Designing a minibinder for a Photorhabdus tail fiber domain

A single leucine, set in a strand just ahead of a proline-rich loop, lies at the heart of this binding site. It belongs to our target, the putative tail fiber protein gp53-like C-terminal domain-containing protein from Photorhabdus.

Target sequence: MNNKSDEDLELFGIASWREDNAPQVIQQWGIVTRVADKTPVLFPRPFPNACYNVQLTLKAVDDNGYDVASVRAENVSASGFTYCAGEGEIVAFWFAIGS

Starting minibinder, 93 residues: NNSPESYEEEEERYARYLMKIADEYVEIALKAKSKKERDNVFDQFVDEFAMFINSEEDREEFYREAYRMYRESDDIAKVIRAAARLALELHMR

Modelled complex:
Amino acid sequence: MNNKSDEDLELFGIASWREDNAPQVIQQWGIVTRVADKTPVLFPRPFPNACYNVQLTLKAVDDNGYDVASVRAENVSASGFTYCAGEGEIVAFWFAIGS
Amino acid sequence: NNSPESYEEEEERYARYLMKIADEYVEIALKAKSKKERDNVFDQFVDEFAMFINSEEDREEFYREAYRMYRESDDIAKVIRAAARLALELHMR
């Protein structure tokens, strides 16, 4: 069985809320470990309508890499995005909001 | 055409998307320069597809079977695609 800890699984989640007369807001979050310059990310649940925004925060310590100017979320869709990162940007938190 | 889709049509589109992502992981895995790099690619693929699965029991089954297939086959493309189909089957439970 894989050694993935419960703490790592607890870093993924989904929540939703709604204002009167407005669409439901859905928030999802997780982590991504870089395996290439462009690493695919799959949301735990697809947004019914659209993902509006993805925020990234660099998490992992730079181990023999060096900083690049920025990480990016590309190809943002209702189902996921592409984490674009250099070798020193090993792990990121991601947060997505949509409806 | 922007007509609302039936539940079956949405599931089929989502299944195609999941298999597209699996094929992207295949491409990354085939470019890996070492066993360690290939292992890391497979670990990330499995972790991502596991989050698609609804129940903890089914996720545990997915991890067990995915790594069994990985151990038993040299054909990483077949393994990744088979594991992706398993994740899809478990999602639909």
């Amino acid at each position: 069985m894989n050694n993935k800890s419960d703490e790592d699984l607890e870093l993924f989640g989904i929540a939703s809320w709604r204002e009167d007369n407005a669409p439901q807001v859905i928030q999802q979050w997780g982590i991504v470990t870089r395996v290439a310059d462009k690493t695919p990310v799959l949301f735990p649940r697809p947004f019914p309508n659209a993902c509006y925004n993805v925020q990234l925060t660099l998490k992992a310590v730079d181990d023999n890499g060096y900083d690049v100017a920025s990480v990016r979320a590309e190809n943002v869709s209702a189902s996921g995005f592409t984490y674009c990162a250099g070798e020193g940007e090993i792990v990121a938190f991601w947060f997505a909001i949509g409806s | 055409n922007n007509s609302p889709e039936s539940y079956e049509e949405e599931e089929e589109r989502y299944a195609r998307y999941l298999m597209k992502i699996a094929d992207e992981y295949v491409e990354i895995a085939l470019k890996a320069k070492s066993k360690k790099e290939r292992d890391n690619v497979f670990d990330q693929f499995v972790d991502e597809f596991a989050m698609f699965i609804n129940s903890e029991e089914d996720r545990e089954e997915f991890y067990r079977e995915a790594y069994r297939m990985y151990r038993e086959s040299d054909d990483i493309a077949k393994v990744i695609r088979a594991a992706a189909r398993l994740a899809l089957e478990l999602h639909m439970r």

That leucine is the target's Leu42, and the binder's first two helices gather around it. Each variant makes one mutation in the baseline, meaning the best design so far. All structures and changes in binding here are computed, not measured.

Problem: If we introduce Q44A, should we expect the binder to improve?

Solution: No, expect a decline. Gln44, on the binder's second helix, rests against the target's Thr33 and Val35. The alanine variant has no reliable modelled pose, but a lone methyl group is probably too short to fill the same space.

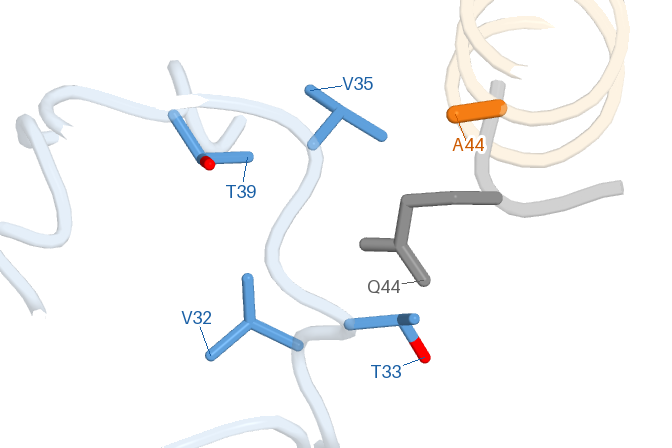
Q44A with the old side chain in gray, the new one in orange, and target residues Val32, Thr33, Val35 and Thr39 in blue. Here and below, any dashes link polar atoms that lie close in one sampled model; the discussion ignores those that don't recur across predictions.

Problem: Does I28Y make this a better binder?

Solution: No, it is predicted to be a worse one. Ile28, on the first helix, nestles among the target's Val35, Ala36 and Pro40. The variant cannot be placed with confidence, though a long aromatic side chain with a polar tip seems a poor match for this compact, nonpolar patch.

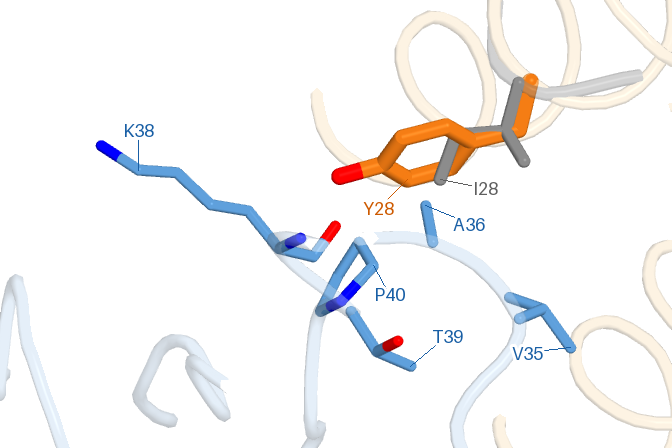
I28Y, laid onto the baseline pose, near target Val35, Ala36 and Pro40.

Problem: Does binding survive E48R intact?

Solution: No, predicted binding weakens. Glu48, on the second helix, touches target Val41 and hydrogen-bonds to the backbone of Leu42. Arginine reverses the charge and adds length, either of which could disturb this close approach to the strand. Its own contacts are uncertain.

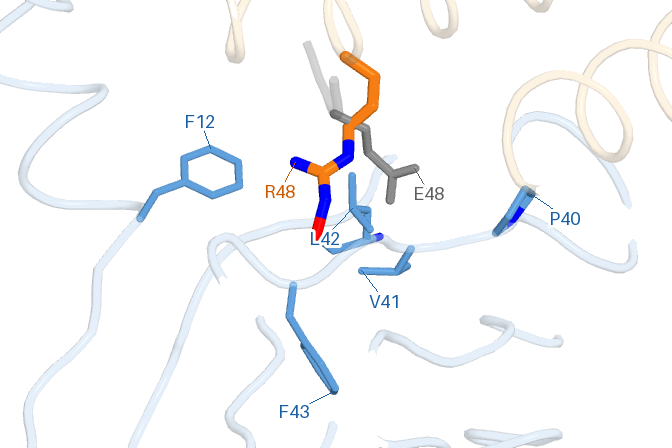
E48R beside target Pro40, Val41, Leu42 and Phe43.

Problem: Gain, loss or no change from Y14M?

Solution: A predicted loss. Tyr14, on the first helix, lies against target Pro46, and aromatic rings often pair well with proline. Methionine is hydrophobic but flexible and lacks that flat face, which may be why the variant finds no dependable pose.

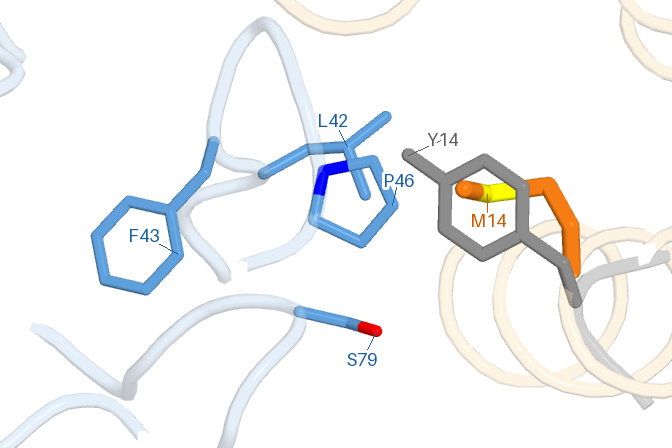
Y14M, overlaid on the baseline pose, with target Leu42, Pro46 and Ser79.

Problem: Does the Y14I variant retain less affinity for the target than the baseline?

Solution: Yes, it is expected to retain less. Isoleucine is stiffer than methionine, yet the binding geometry is again unresolved. Together, the two results suggest that hydrophobicity alone cannot replace tyrosine against target Pro46. The starting design remains the baseline.

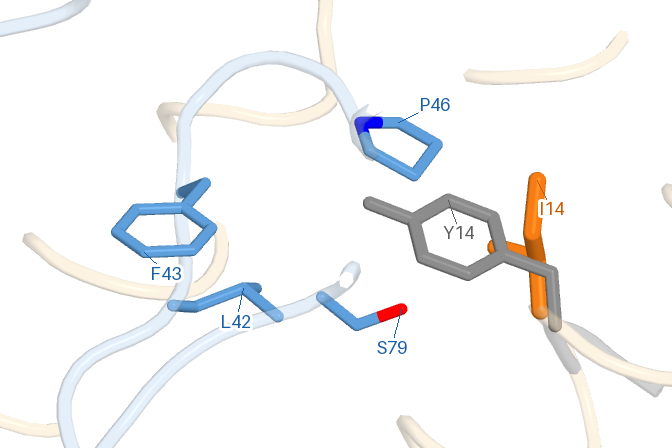
Y14I, overlaid on the baseline pose, with target Leu42, Phe43 and Pro46.

Problem: Should we expect E10I to improve the binder?

Solution: Yes, expect a large improvement. Glu10, on the first helix, makes no lasting contact, whereas isoleucine settles against the target's Pro46 and Pro48. Their nonpolar rings probably suit a hydrocarbon much better than a carboxylate. Nearby binder residues engage too: Arg13 hydrogen-bonds to the backbone of target Pro48, and Tyr14 now reaches Leu42 and Ser79. E10I joins the baseline.

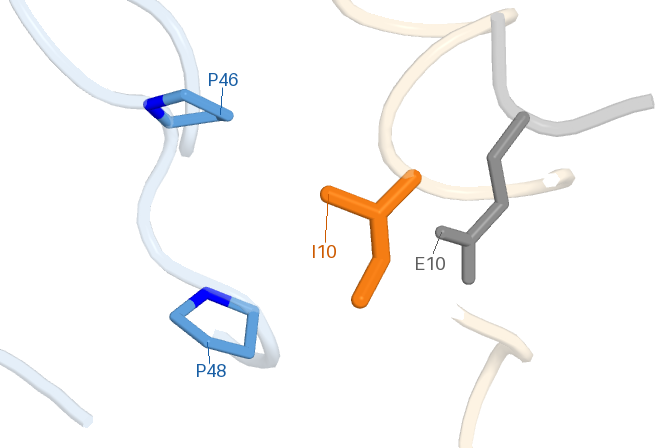
E10I next to target Pro46 and Pro48.

Problem: Does Y14F make this a better binder?

Solution: No, the prediction is for a far worse one. In this baseline, Tyr14 sits among the target's Leu42, Pro46 and Ser79 and hydrogen-bonds to the backbone of Phe43 and Pro44. Phenylalanine keeps the ring but lacks the hydroxyl, and no trustworthy pose emerges. The likely lesson is that the hydroxyl anchors the ring to the target's loop.

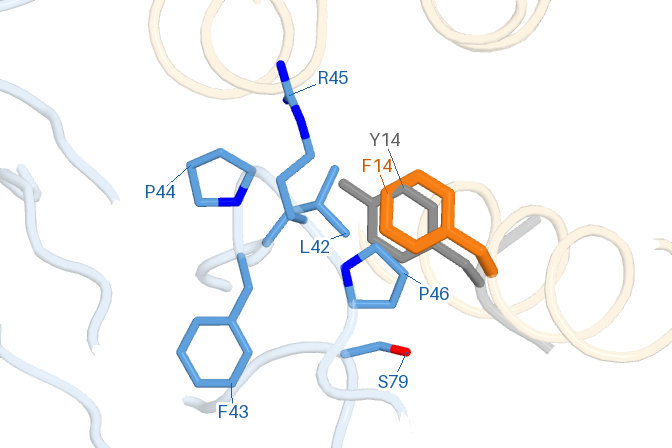
Y14F, laid onto the baseline pose, with target Leu42, Phe43, Pro44 and Pro46.

Problem: Does binding come through I10V intact?

Solution: No, computed binding weakens sharply. The binder's Ile10 spans target Pro46 and Pro48, and valine is just one carbon smaller. Its placement is uncertain, but it may simply fall short of bridging the prolines.

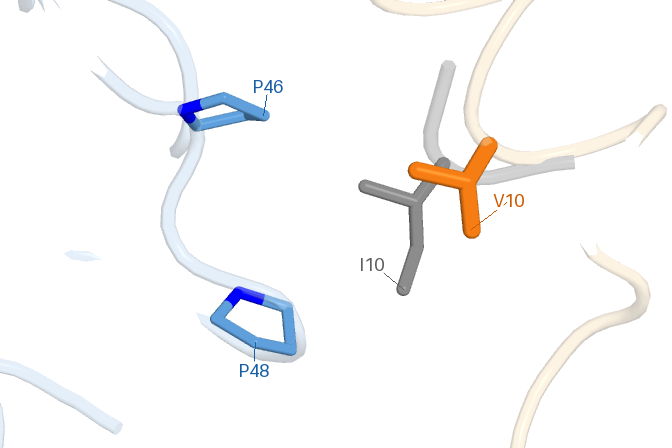
I10V, superimposed on the baseline pose, beside target Pro46 and Pro48.

Problem: Gain, loss or no change from H91Q?

Solution: A large predicted loss. His91, on the binder's fourth helix, leans against target Arg45. Glutamine can form hydrogen bonds, but it has no ring to lay against an arginine. That could explain the drop, although there is no reliable pose to check it against.

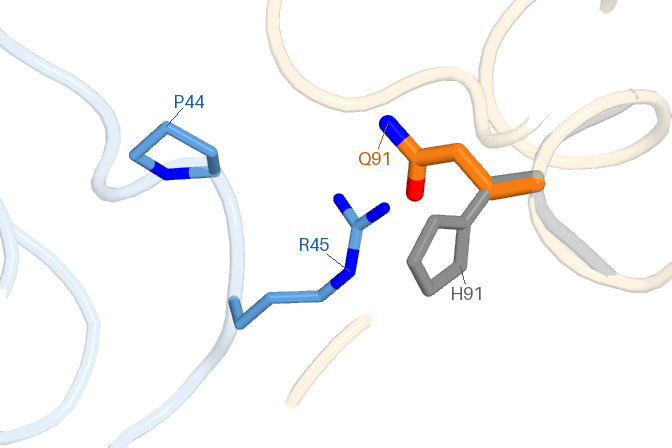
H91Q, laid onto the baseline pose, near target Pro44 and Arg45.

Problem: Does the I28L variant retain less affinity than the baseline?

Solution: Yes, its predicted affinity is much lower. Leucine has the same atoms as Ile28 but branches farther from the backbone, and its fit against target Val35, Ala36 and Pro40 is unresolved. Since tyrosine also loses here, this patch appears to select for shape as well as greasiness.

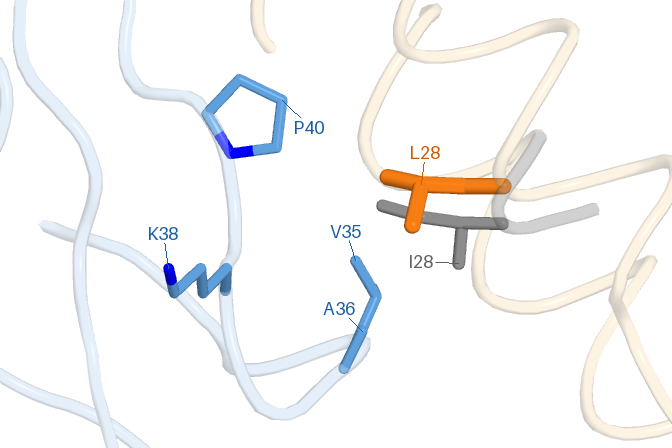
I28L among target Val35, Ala36, Lys38 and Pro40.

Problem: If we introduce E48N, should we expect an improvement?

Solution: Yes, improvement is expected. The binder's Glu48 now touches target Val41 and Leu42 and hydrogen-bonds to the backbone of each. Asparagine keeps the packing and the bond to Leu42, while the binder's own Val41 gains contact with target Val35. A short, neutral amide may sit against the strand more easily than charged glutamate or arginine, outweighing the lost bond. E48N is carried forward.

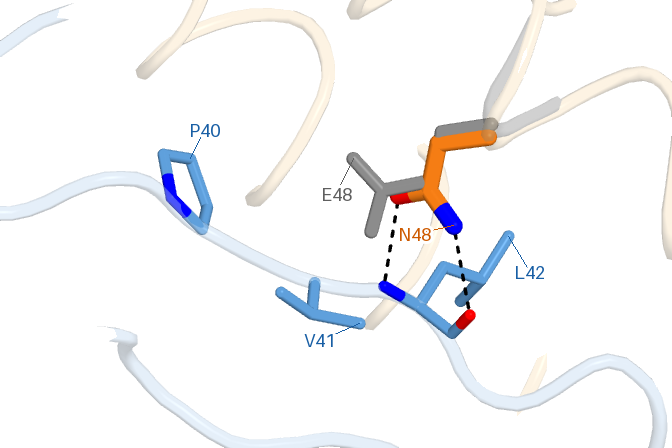
E48N alongside target Pro40, Val41 and Leu42.

Problem: Does Q44A make this updated baseline a better binder?

Solution: No, again a worse one by prediction. The binder's Gln44 now lies across target Val32, Thr33 and Val35 and hydrogen-bonds to the Thr33 backbone. Alanine only grazes Thr33 and Val35, supporting the idea that this position needs both reach and a polar end.

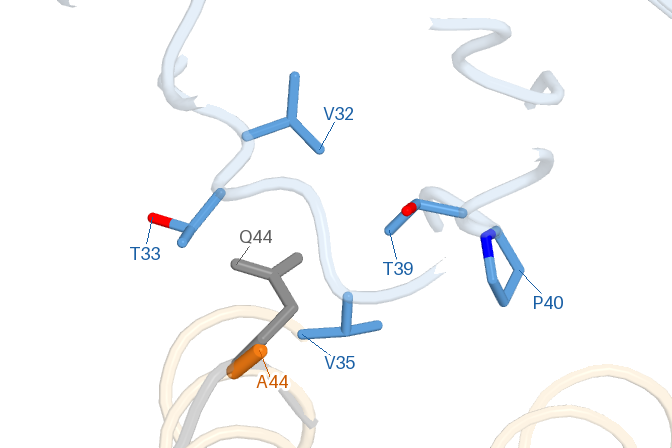
Q44A facing target Val32, Thr33 and Val35.

Problem: Does binding survive R59L intact?

Solution: Yes, predicted binding is about the same. Arg59, on the third helix, rests on target Phe12, while leucine gives up that contact and merely brushes Ser5 and Asp8. The arginine's contact seems to contribute little, but with no clear gain, the baseline keeps it.

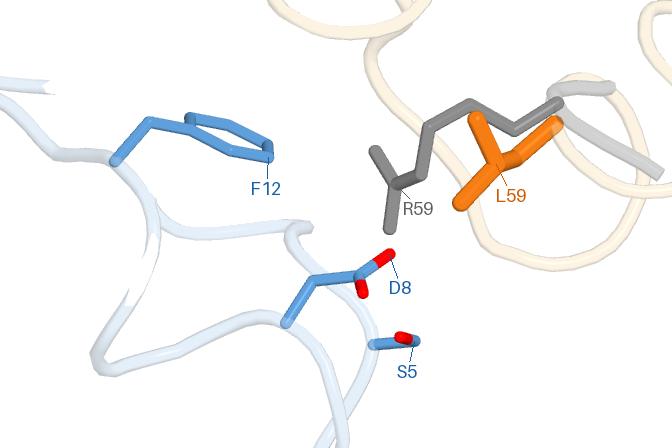
R59L with target Ser5, Asp8 and Phe12.

Problem: Gain, loss or no change from F52T?

Solution: A predicted gain. Phe52, on the second helix, touches target Leu42 in the starting design, but in this baseline it offers only a hydrogen bond from its backbone to Arg45. Threonine keeps that bond and makes contact with Leu42, so the smaller, branched side chain apparently fits the space better. F52T enters the baseline.

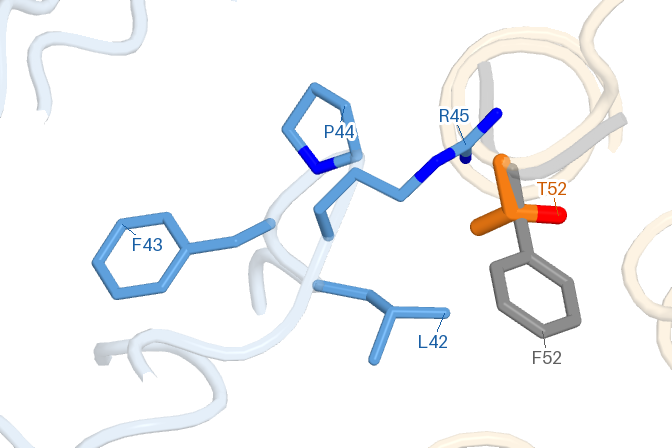
F52T near target Leu42, Phe43, Pro44 and Arg45.

Problem: Does the M51N variant retain less affinity than the baseline?

Solution: No, it is expected to retain about the same. Met51, on the second helix, touches target Phe12 and Pro44, and so does asparagine. Such different side chains doing equally well suggests a tolerant position. Methionine stays.

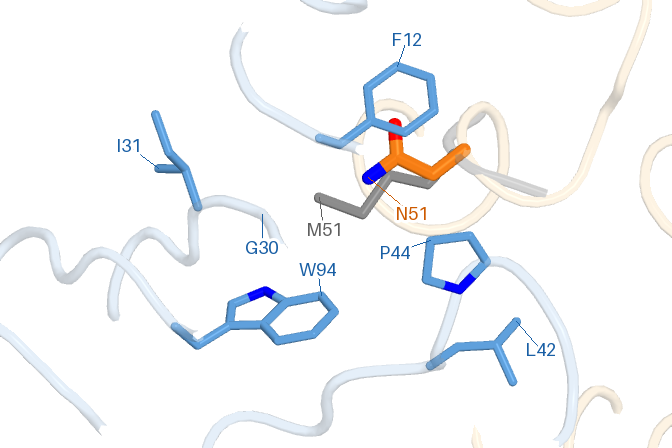
M51N with target Phe12, Leu42, Pro44 and Trp94.

Problem: If we introduce R13F, should we expect the binder to improve?

Solution: No, expect no meaningful change. In this baseline, Arg13 on the first helix only skims target Phe47, Pro48, Ala78 and Ser79, and phenylalanine scarcely reaches Ser79. Neither seems engaged enough to matter, and arginine is kept.

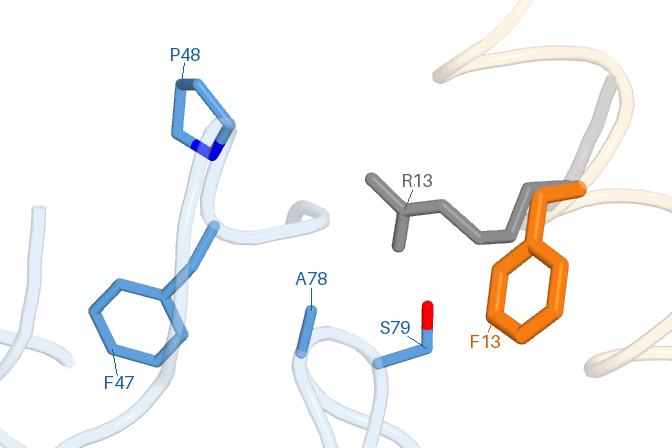
R13F near target Phe47, Pro48, Ala78 and Ser79.

Problem: Does I10L make this a better binder?

Solution: No, it is predicted to be much the same. Leucine covers target Pro46 and Pro48 just as isoleucine does. Set beside glutamate and valine, this suggests that binder position 10 needs enough nonpolar reach but, unlike position 28, accepts either branching pattern. Ile10 remains.

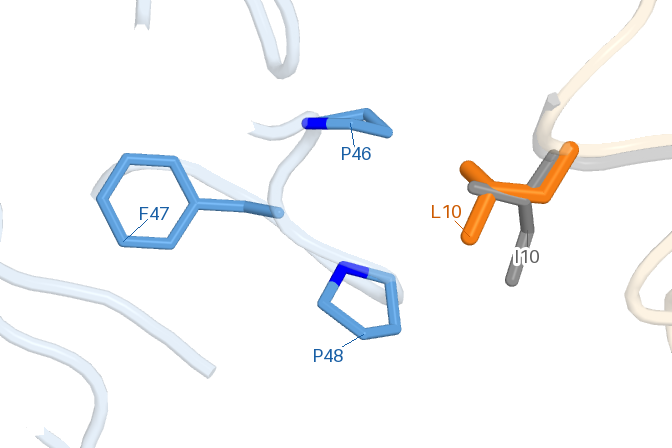
I10L beside target Pro46, Phe47 and Pro48.

Problem: Does binding survive T52D intact?

Solution: No, modelled binding weakens. Aspartate preserves the backbone hydrogen bond to target Arg45 but trades threonine's contact with Leu42 for one with Pro44. Elsewhere, binder Asp47 gains a salt bridge with target Lys4, and binder Tyr63 meets Met1 and Lys4, without making up the difference. Losing the Leu42 contact and bringing a charge near nonpolar surface are plausible costs, so Thr52 stays.

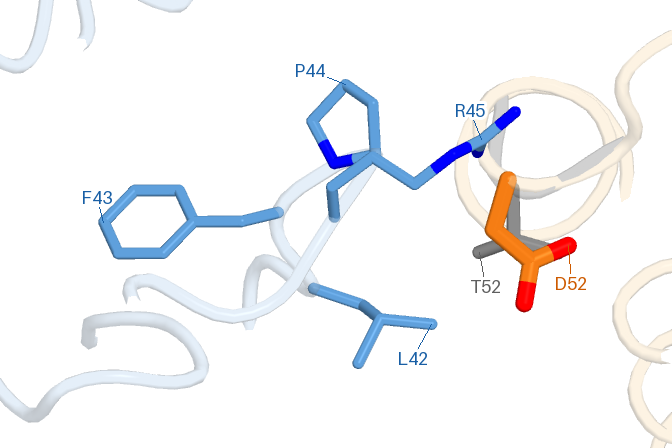
T52D with target Leu42, Pro44 and Arg45.

The best design overall carries E10I, E48N and F52T. It is predicted to bind far better than the starting design, and its interface is modelled with confidence.

Final sequence: NNSPESYEEIEERYARYLMKIADEYVEIALKAKSKKERDNVFDQFVDNFAMTINSEEDREEFYREAYRMYRESDDIAKVIRAAARLALELHMR

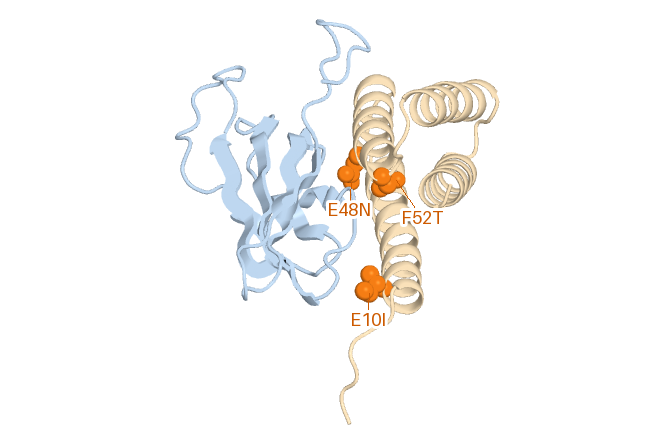
The whole final complex, with the target in pale blue, the binder in pale orange, and side chains that differ from the start as orange spheres.

What does this target want from a binder? The predictions favor closely fitted nonpolar side chains at both ends of the first helix's binding face: isoleucine or leucine at position 10 for the target's Pro46 and Pro48, and isoleucine at 28 for its Val35, Ala36 and Pro40. In between, binder Tyr17 and Leu18 join Phe49 around target Leu42, while binder Ile21, Glu24 and Tyr25 cover Pro40, though no variant tests these positions.

They also favor neutral side chains that hydrogen-bond to the target's backbone: binder Tyr14 to Phe43 and Pro44, Gln44 to Thr33, and Asn48 to Leu42. A compact threonine at binder position 52 suits target Leu42, and histidine at 91 suits Arg45. Binder positions 13, 51 and 59 each tolerate the replacement tried.

The changes to avoid, by these predictions, are shortening the side chains at 10 or 44, removing the hydroxyl or ring at 14, reshaping 28, and swapping the histidine at 91 for glutamine. Charged residues at 10, 48 and 52, and a bulky phenylalanine at 52, are also expected to bind less well.